User: The target is the ESX secretion-associated protein EspG from Pseudonocardiaceae: MTLGAVHTDPVEISALEFDVLWEHFYGVDQMPLVLKVPSPGRTDEERKRIVRSVWDGLTRRGLGTPGDPHPHLLRLLNLLRRPDREIDGRLWLGGELRLLAAATADEAVLAMLWVGP

The starting nanobody, numbered sequentially along its chain, is: EVQLVESGGGLVQAGGSLRLSCAASGSTSNPISSRWYRQAPGKQRELVASITFAGNTNYVDSVKGRFTISRDNAENTLYLQMNSLKPEDTAVYYCWDLLPTGGGREYWGQGTQVTVSS

Co-folded model of the target and the binder:
């Protein structure tokens, strides 16, 4: 998943990273339907391993520390949560590409999710 | 206008307890994340504890089992329960909120002094 605001470098995260981050911060709040991703881990132990792996990966990429992602990433995620205005879409480009453009006040994010064939 | 005000700091003997509070005024939104930081004299500011909107918590290793972060959303107040205090915990403690306003805005408290005597 790629998250971008105007005049900033895009942030790239996996569908798994998005799932883990969303659950961590927003819990029961539903993801935007166009951006909904699987939530793997059939057992608590499997889920704990997945969660640890996501945080380790984010830390290595300089996107935060375990449990505490970089504030920029949090701002981009929050813009997707409950925007004042949004446009979503699905495109077929040899596979499915899902888009969400979301805005609140004078800030906006474009989320691009490649689902594939 | 959002303002964060810490309270509950003071002087306490080693082994004692304190409860810090951080009241947020001017906000109707629950934070995405709330954190306690501390800064000891001559040291860099360090993260102590965090809590998310979903209620997930995280702690620095040196305070695990002794400190508890919590949030009362009805009172719009963040807490840090500090038990079994040590002289090494002496610092200015700051609260920090990331509010959902305008895609996310950071707010800092002005800090409250905690002094632990041996």
């Amino acid at each position: 998943m790629t998250l971008g605001a105007v005049h900033t470098d895009p942030v790239e995260i996996s569908a798994l990273e998005f799932d883990v981050l969303w659950e961590h911060f927003y819990g029961v709040d539903q993801m935007p339907l166009v951006l909904k991703v699987p939530s793997p881990g059939r057992t608590d132990e499997e889920r704990k391993r997945i969660v640890r792996s996501v945080w380790d990966g984010l830390t290595r990429r300089g996107l935060g520390t375990p449990g505490d992602p970089h504030p920029h990433l949090l701002r981009l995620l929050n813009l997707l949560r409950r925007p004042d205005r949004e446009i979503d879409g699905r495109l077929w480009l040899g596979g499915e590409l899902r888009l969400l453009a979301a805005a609140t006040a004078d800030e906006a994010v474009l989320a691009m999710l490649w689902v594939g064939p | 206008e959002v303002q964060l005000v810490e309270s509950g700091g003071g002087l306490v003997q080693a082994g004692g307890s304190l409860r810090l509070s951080c009241a947020a005024s001017g906000s109707t939104s629950n934070p995405i994340s709330s954190r306690w930081y501390r800064q000891a004299p001559g040291k860099q500011r360090e993260l102590v504890a965090s809590i998310t909107f979903a209620g997930n918590t995280n702690y620095v290793d040196s305070v695990k089992g002794r400190f508890t972060i919590s949030r009362d959303n009805a009172e719009n107040t963040l807490y840090l329960q500090m038990n079994s205090l040590k002289p090494e915990d002496t610092a200015v403690y700051y609260c920090w909120d990331l509010l959902p306003t305008g895609g996310g805005r950071e707010y800092w408290g002005q800090g409250t002094q905690v002094t632990v005597s041996s």

Where do they meet?

Advisor: Mainly at target His24 to Tyr26, the Pro66 to Pro69 loop, and helical Leu74 to Arg81. All structures and effects here are computed, with none measured experimentally.

User: Would p.Ile32Val + p.Leu98Gln hurt how this binder sticks?

Advisor: Yes, it's predicted to hurt. In the starting template, CDR1's Ile32 rests against target Asn78, and CDR3's Leu98 against target Leu74. Polar glutamine may suit that leucine poorly, but the mutant has no reliable pose, and either substitution could be responsible.

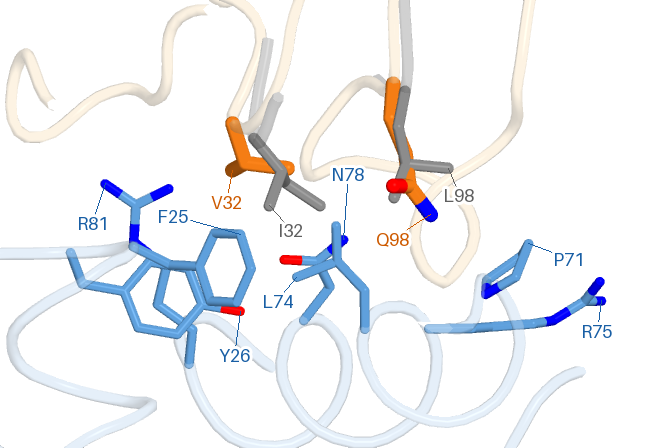
Binder p.Ile32Val + p.Leu98Gln (old side chains gray, new orange), with target Leu74 and Asn78 (blue). Each close-up shows one of several predicted models, with close polar atoms joined by dashes; only those that persist from model to model count as bonds in the text.

User: My colleague thinks p.Ile32Val alone binds more poorly. Is that true?

Advisor: No, predicted binding is stronger, and this becomes the template. The shorter valine meets target Tyr26 instead of Asn78, perhaps a better hydrophobic match, although binder Arg35 loses its hydrogen bond to target Pro69's backbone. This implicates glutamine in the previous loss.

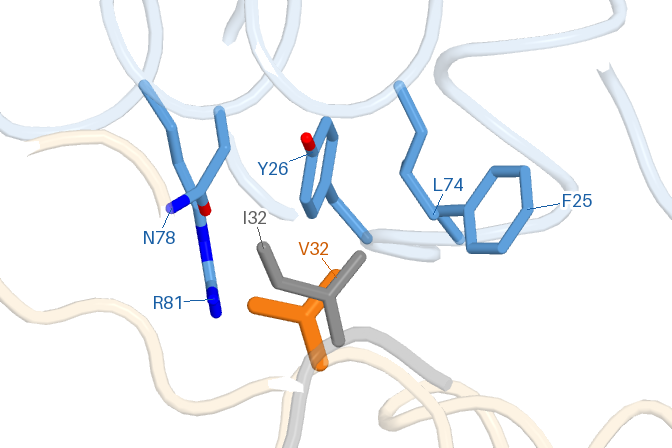
Binder p.Ile32Val with target Tyr26 and Asn78.

User: Quick question: does p.Phe53Ile improve binding?

Advisor: No, it's predicted to bind worse. CDR2's Phe53 lies against target Arg81, a contact that may benefit from a flat ring. Where isoleucine would sit is uncertain.

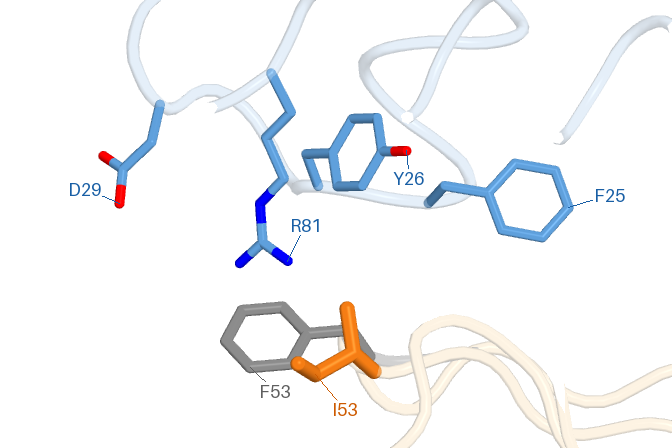
Binder p.Phe53Ile with target Tyr26 and Arg81.

User: Would p.Val32Phe + p.Arg35Leu hurt?

Advisor: Yes, it's predicted to hurt badly, leaving no dependable pose. Leucine cannot keep the salt bridge from CDR1's Arg35 to target Asp68, and phenylalanine may crowd target Tyr26 where valine fits. Their effects can't be separated.

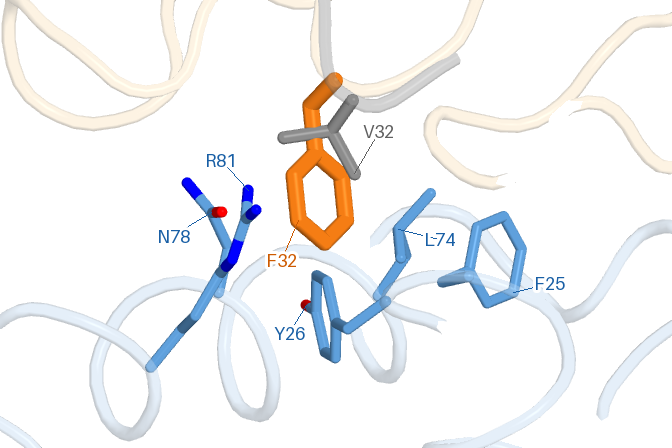
Binder p.Val32Phe overlaid on the earlier pose, with target Phe25 and Tyr26.

User: Is my colleague right that p.Gly102Asn weakens binding?

Advisor: Yes, according to the prediction. CDR3's Gly102 only grazes target Leu79, Thr104 and Glu107, and the mutant's placement is unclear, so contacts explain little. The loop may need glycine's flexibility.

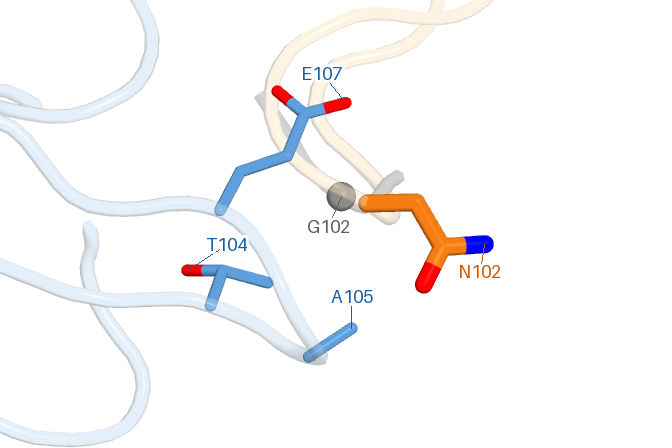
Binder p.Gly102Asn with target Thr104 and Glu107.

User: Does p.Ala54Leu + p.Pro100Tyr bind better?

Advisor: No, predicted binding is far worse. Binder Ala54 nestles against target Phe25 and Tyr26, hydrogen-bonding backbone to backbone with the former, while binder Pro100's backbone bonds to target Asn78. Larger side chains could disturb either close approach, though no trustworthy structure shows which.

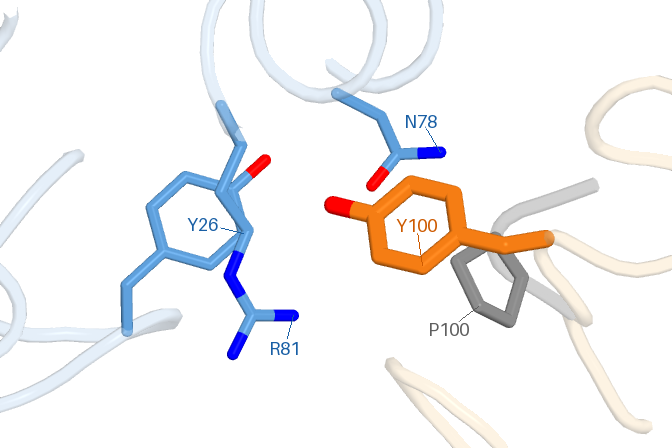
Binder p.Pro100Tyr overlaid on the earlier pose, with target Asn78 and Arg81.

User: Would p.Phe53Ile + p.Leu98Phe hurt?

Advisor: No, it's actually predicted to help, and both substitutions join the template. Binder Phe98 spans target Leu74, Arg75 and Asn78, where leucine reaches only Leu74, and position 53 trades target Arg81 for Tyr26. Since p.Phe53Ile alone does worse, the gain points to Phe98, probably because its ring covers more of the helix.

Hydrogen bonds shift too. Binder Arg35 gains them to the backbone of target Gly67 and Pro69, and binder Tyr37 replaces Ser50 as a partner of target Asp68. Binder Asn58 loses its bond to target Pro66.

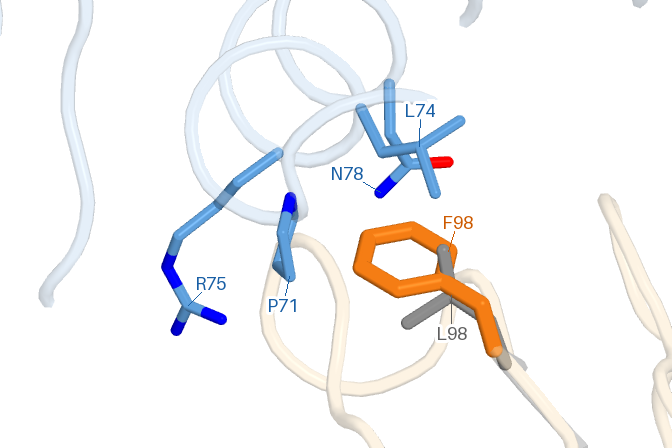
Binder p.Leu98Phe with target Leu74, Arg75 and Asn78.

User: My colleague expects p.Ser33Arg to bind more poorly. Do you agree?

Advisor: Yes, predicted binding falls sharply. CDR1's Ser33 just brushes target Phe25. Long, charged arginine may not fit beside that ring, though the mutant can't be placed reliably.

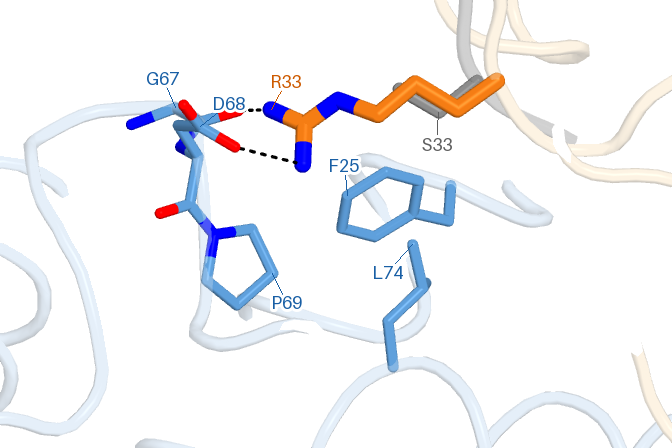
Binder p.Ser33Arg with target Phe25 and Asp68.

User: Does p.Ile53Trp improve binding?

Advisor: No, it's predicted to bind far worse, with no convincing pose. Binder Ile53 sits against target Tyr26. This position has accommodated phenylalanine, but tryptophan's double ring may exceed the available room.

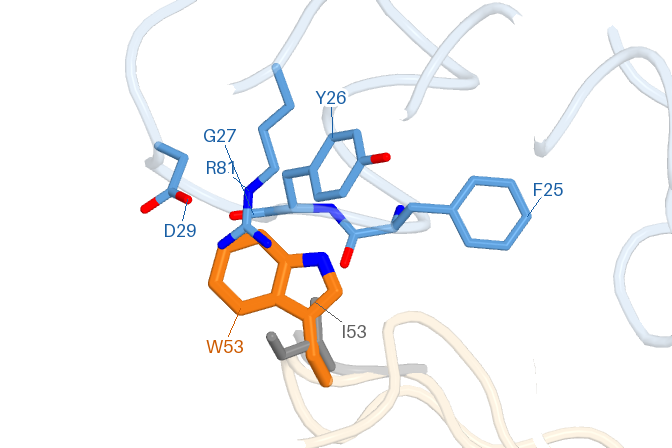
Binder p.Ile53Trp overlaid on the earlier pose, with target Tyr26 and Arg81.

User: Would p.Asn58Gln hurt?

Advisor: No, the prediction shows no real effect, so the template keeps Asn58. Both amides lie against target Pro66 and Gly67 from CDR2, and the extra length apparently adds nothing.

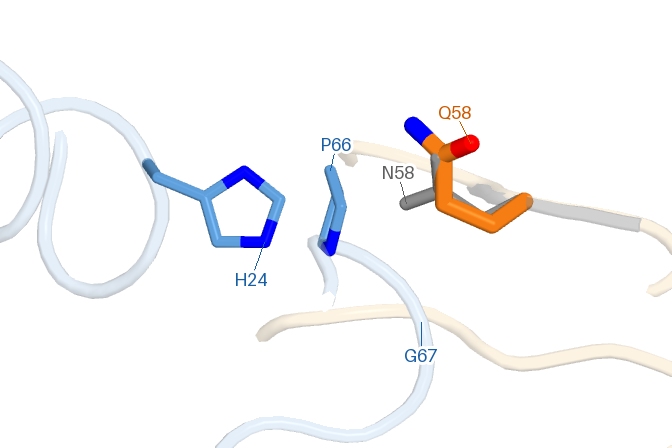
Binder p.Asn58Gln with target Pro66 and Gly67.

User: Is p.Trp96Glu a poorer binder, as my colleague suspects?

Advisor: Yes, it's predicted to be. CDR3's Trp96 only skims target Leu74. The mutant docks differently, with glutamate forming a salt bridge to target Lys48 but approaching the like-charged Asp44. Repulsion may offset that bridge, or tryptophan may support the template's loop shape.

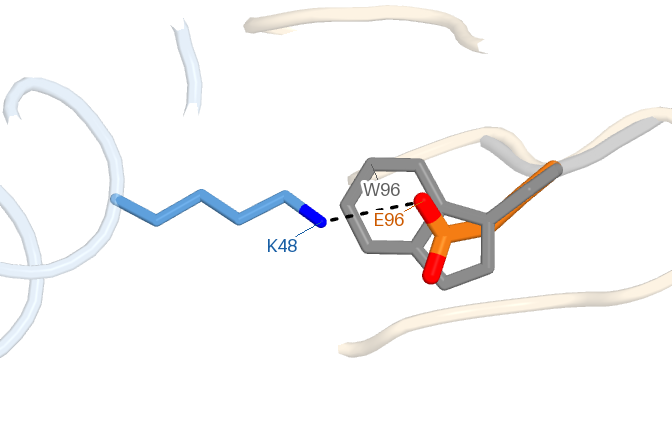
Binder p.Trp96Glu with target Lys48, the old binder overlaid on the new pose.

User: Quick one: does p.Ser50Asp + p.Gly104Leu help?

Advisor: No, computed binding is much worse, and the pose is unresolved. CDR2's Ser50 hydrogen-bonds to target Gly67's backbone, and CDR3's Gly104 bonds through its own backbone to target Arg75. Aspartate might repel target Asp68, or leucine might strain the binder's loop.

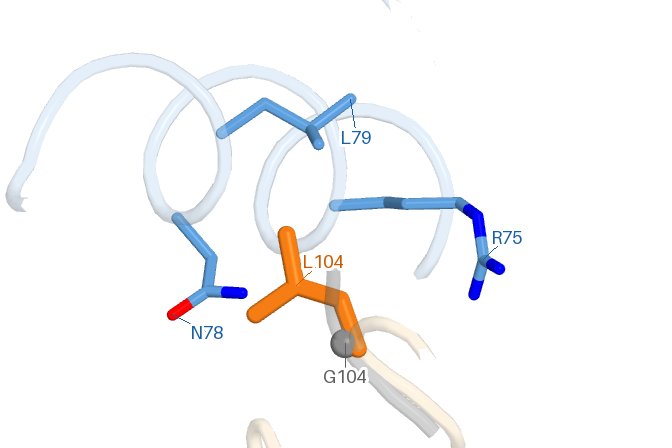
Binder p.Gly104Leu overlaid on the earlier pose, with target Arg75 and Asn78.

User: Would p.Arg35Asp hurt?

Advisor: Yes, the predicted loss is large. Binder Arg35 pairs with target Asp68 and bonds to the backbone on either side. No clear pose emerges, but short, negative aspartate would presumably forfeit these contacts and face a like charge.

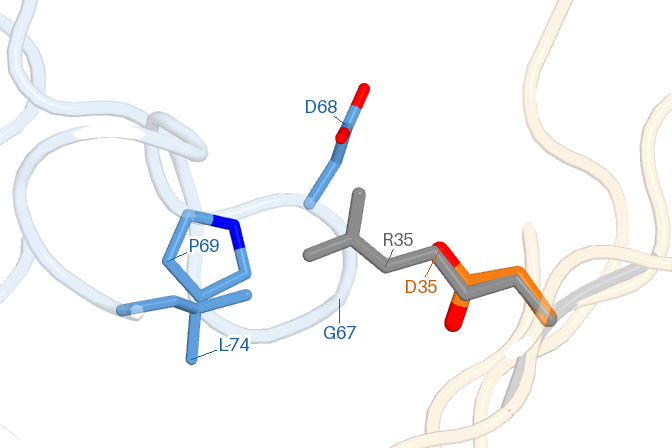
Binder p.Arg35Asp overlaid on the earlier pose, with target Gly67, Asp68 and Pro69.

User: My colleague thinks p.Arg35Glu + p.Ser50Arg trails the template. Your opinion?

Advisor: The prediction agrees, by a wide margin. Both original side chains hold the target loop around Gly67 and Asp68. Arginine at binder position 50 apparently can't make up for reversing the charge at 35, and may do harm itself. The mutant's geometry is uncertain.

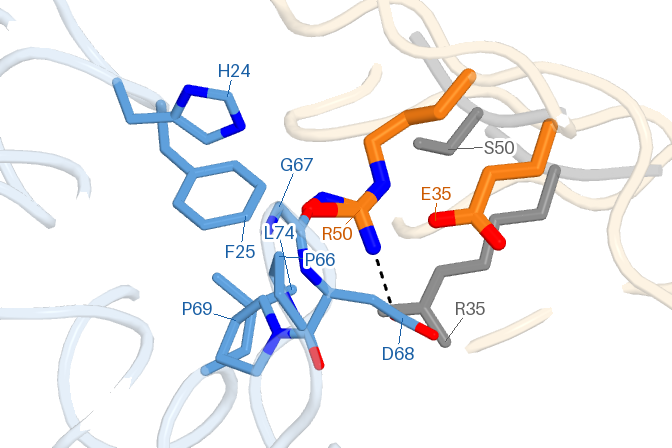
Binder p.Arg35Glu + p.Ser50Arg with target Gly67 and Asp68.

User: Does p.Thr52Trp + p.Ala54Met bind better?

Advisor: No, modelled binding is worse. CDR2's Thr52 contacts target His24 and Phe25, bonding to His24's backbone. Tryptophan gives up that bond while touching target Phe25, Pro69 and Leu74 and bonding to Asp68. Methionine loses alanine's backbone bond to target Phe25, and binder Val32 leaves target Tyr26. The new contacts seem not to repay the lost close fit.

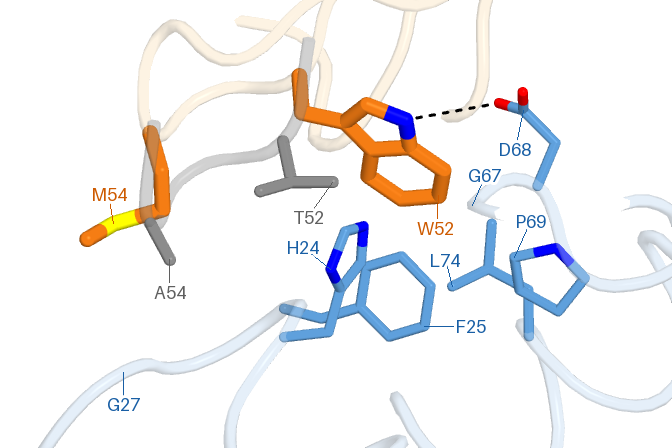
Binder p.Thr52Trp + p.Ala54Met with target His24, Phe25 and Asp68.

User: Would p.Ser33Asn hurt?

Advisor: No, it's predicted to help greatly, and it enters the template. Asparagine settles against target Phe25, which serine hardly reaches, although binder Arg35 loses its bond to target Gly67. Given arginine's result here, a modest extension probably fills a gap that a long side chain overfills.

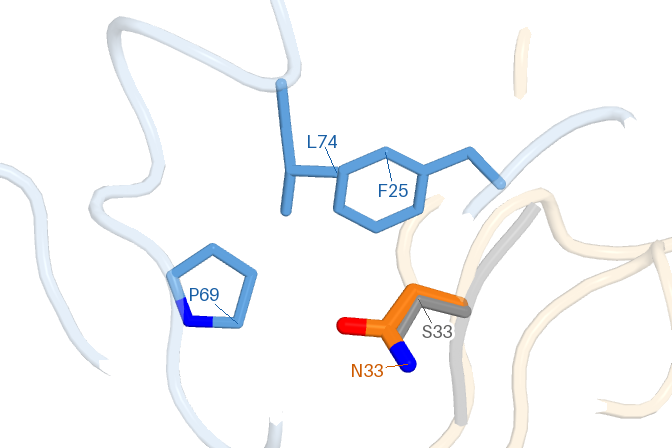
Binder p.Ser33Asn with target Phe25.

User: Is my colleague right that p.Val32Trp + p.Thr52Met binds more poorly?

Advisor: Yes, predicted binding is far weaker. Binder Val32 now touches target Phe25 and Tyr26, while binder Thr52 bonds to target His24's backbone. Tryptophan may crowd the rings and methionine lacks the hydroxyl, but the pose is unreliable and neither can be singled out.

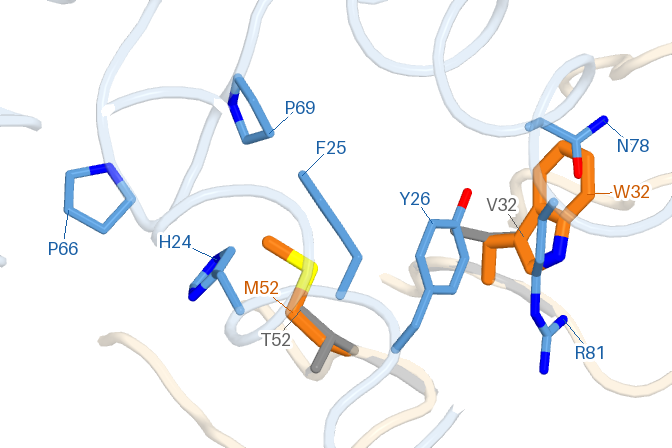
Binder p.Val32Trp + p.Thr52Met overlaid on the earlier pose, with target His24, Phe25 and Tyr26.

User: Which design comes out best?

Advisor: The one carrying p.Ile32Val + p.Ser33Asn + p.Phe53Ile + p.Leu98Phe, predicted to bind far better than the start, with a confidently modelled interface: EVQLVESGGGLVQAGGSLRLSCAASGSTSNPVNSRWYRQAPGKQRELVASITIAGNTNYVDSVKGRFTISRDNAENTLYLQMNSLKPEDTAVYYCWDFLPTGGGREYWGQGTQVTVSS

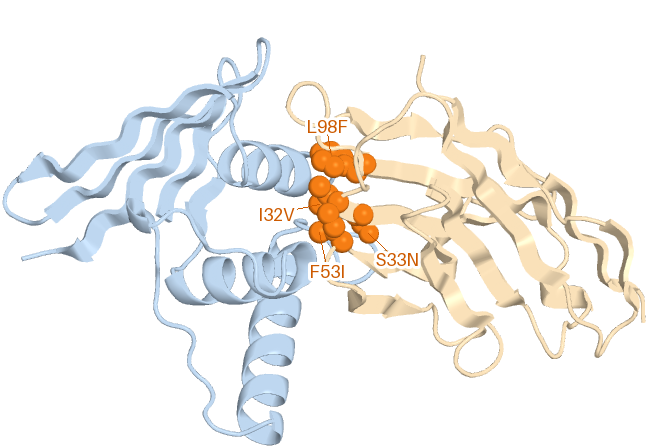
The final complex, with the target pale blue, the binder pale orange and changed side chains as orange spheres.

User: What does this target want from a binder?

Advisor: The predictions favor a close fit in three places. Against target His24 to Tyr26, they favor compact binder residues: Val32, Asn33 and Ile53 for packing, with Thr52 and Ala54 bonding to the target backbone. At the target's Asp68 loop, they favor a positive Arg35 on the binder, supported by hydrogen bonds from Tyr37 and Ser50, while position 58 accepts either amide. Along the target helix, they favor the binder's aromatic Phe98, with its Glu106 keeping a salt bridge to target Arg75.

On the binder, they disfavor acids at 35 or 96, glutamine at 98, asparagine at 102, arginine at 33 and tryptophan at 53. Bulky replacements at 32, 52, 54, 100 and 104, or charge at 50, also look risky, though that evidence comes only from paired substitutions.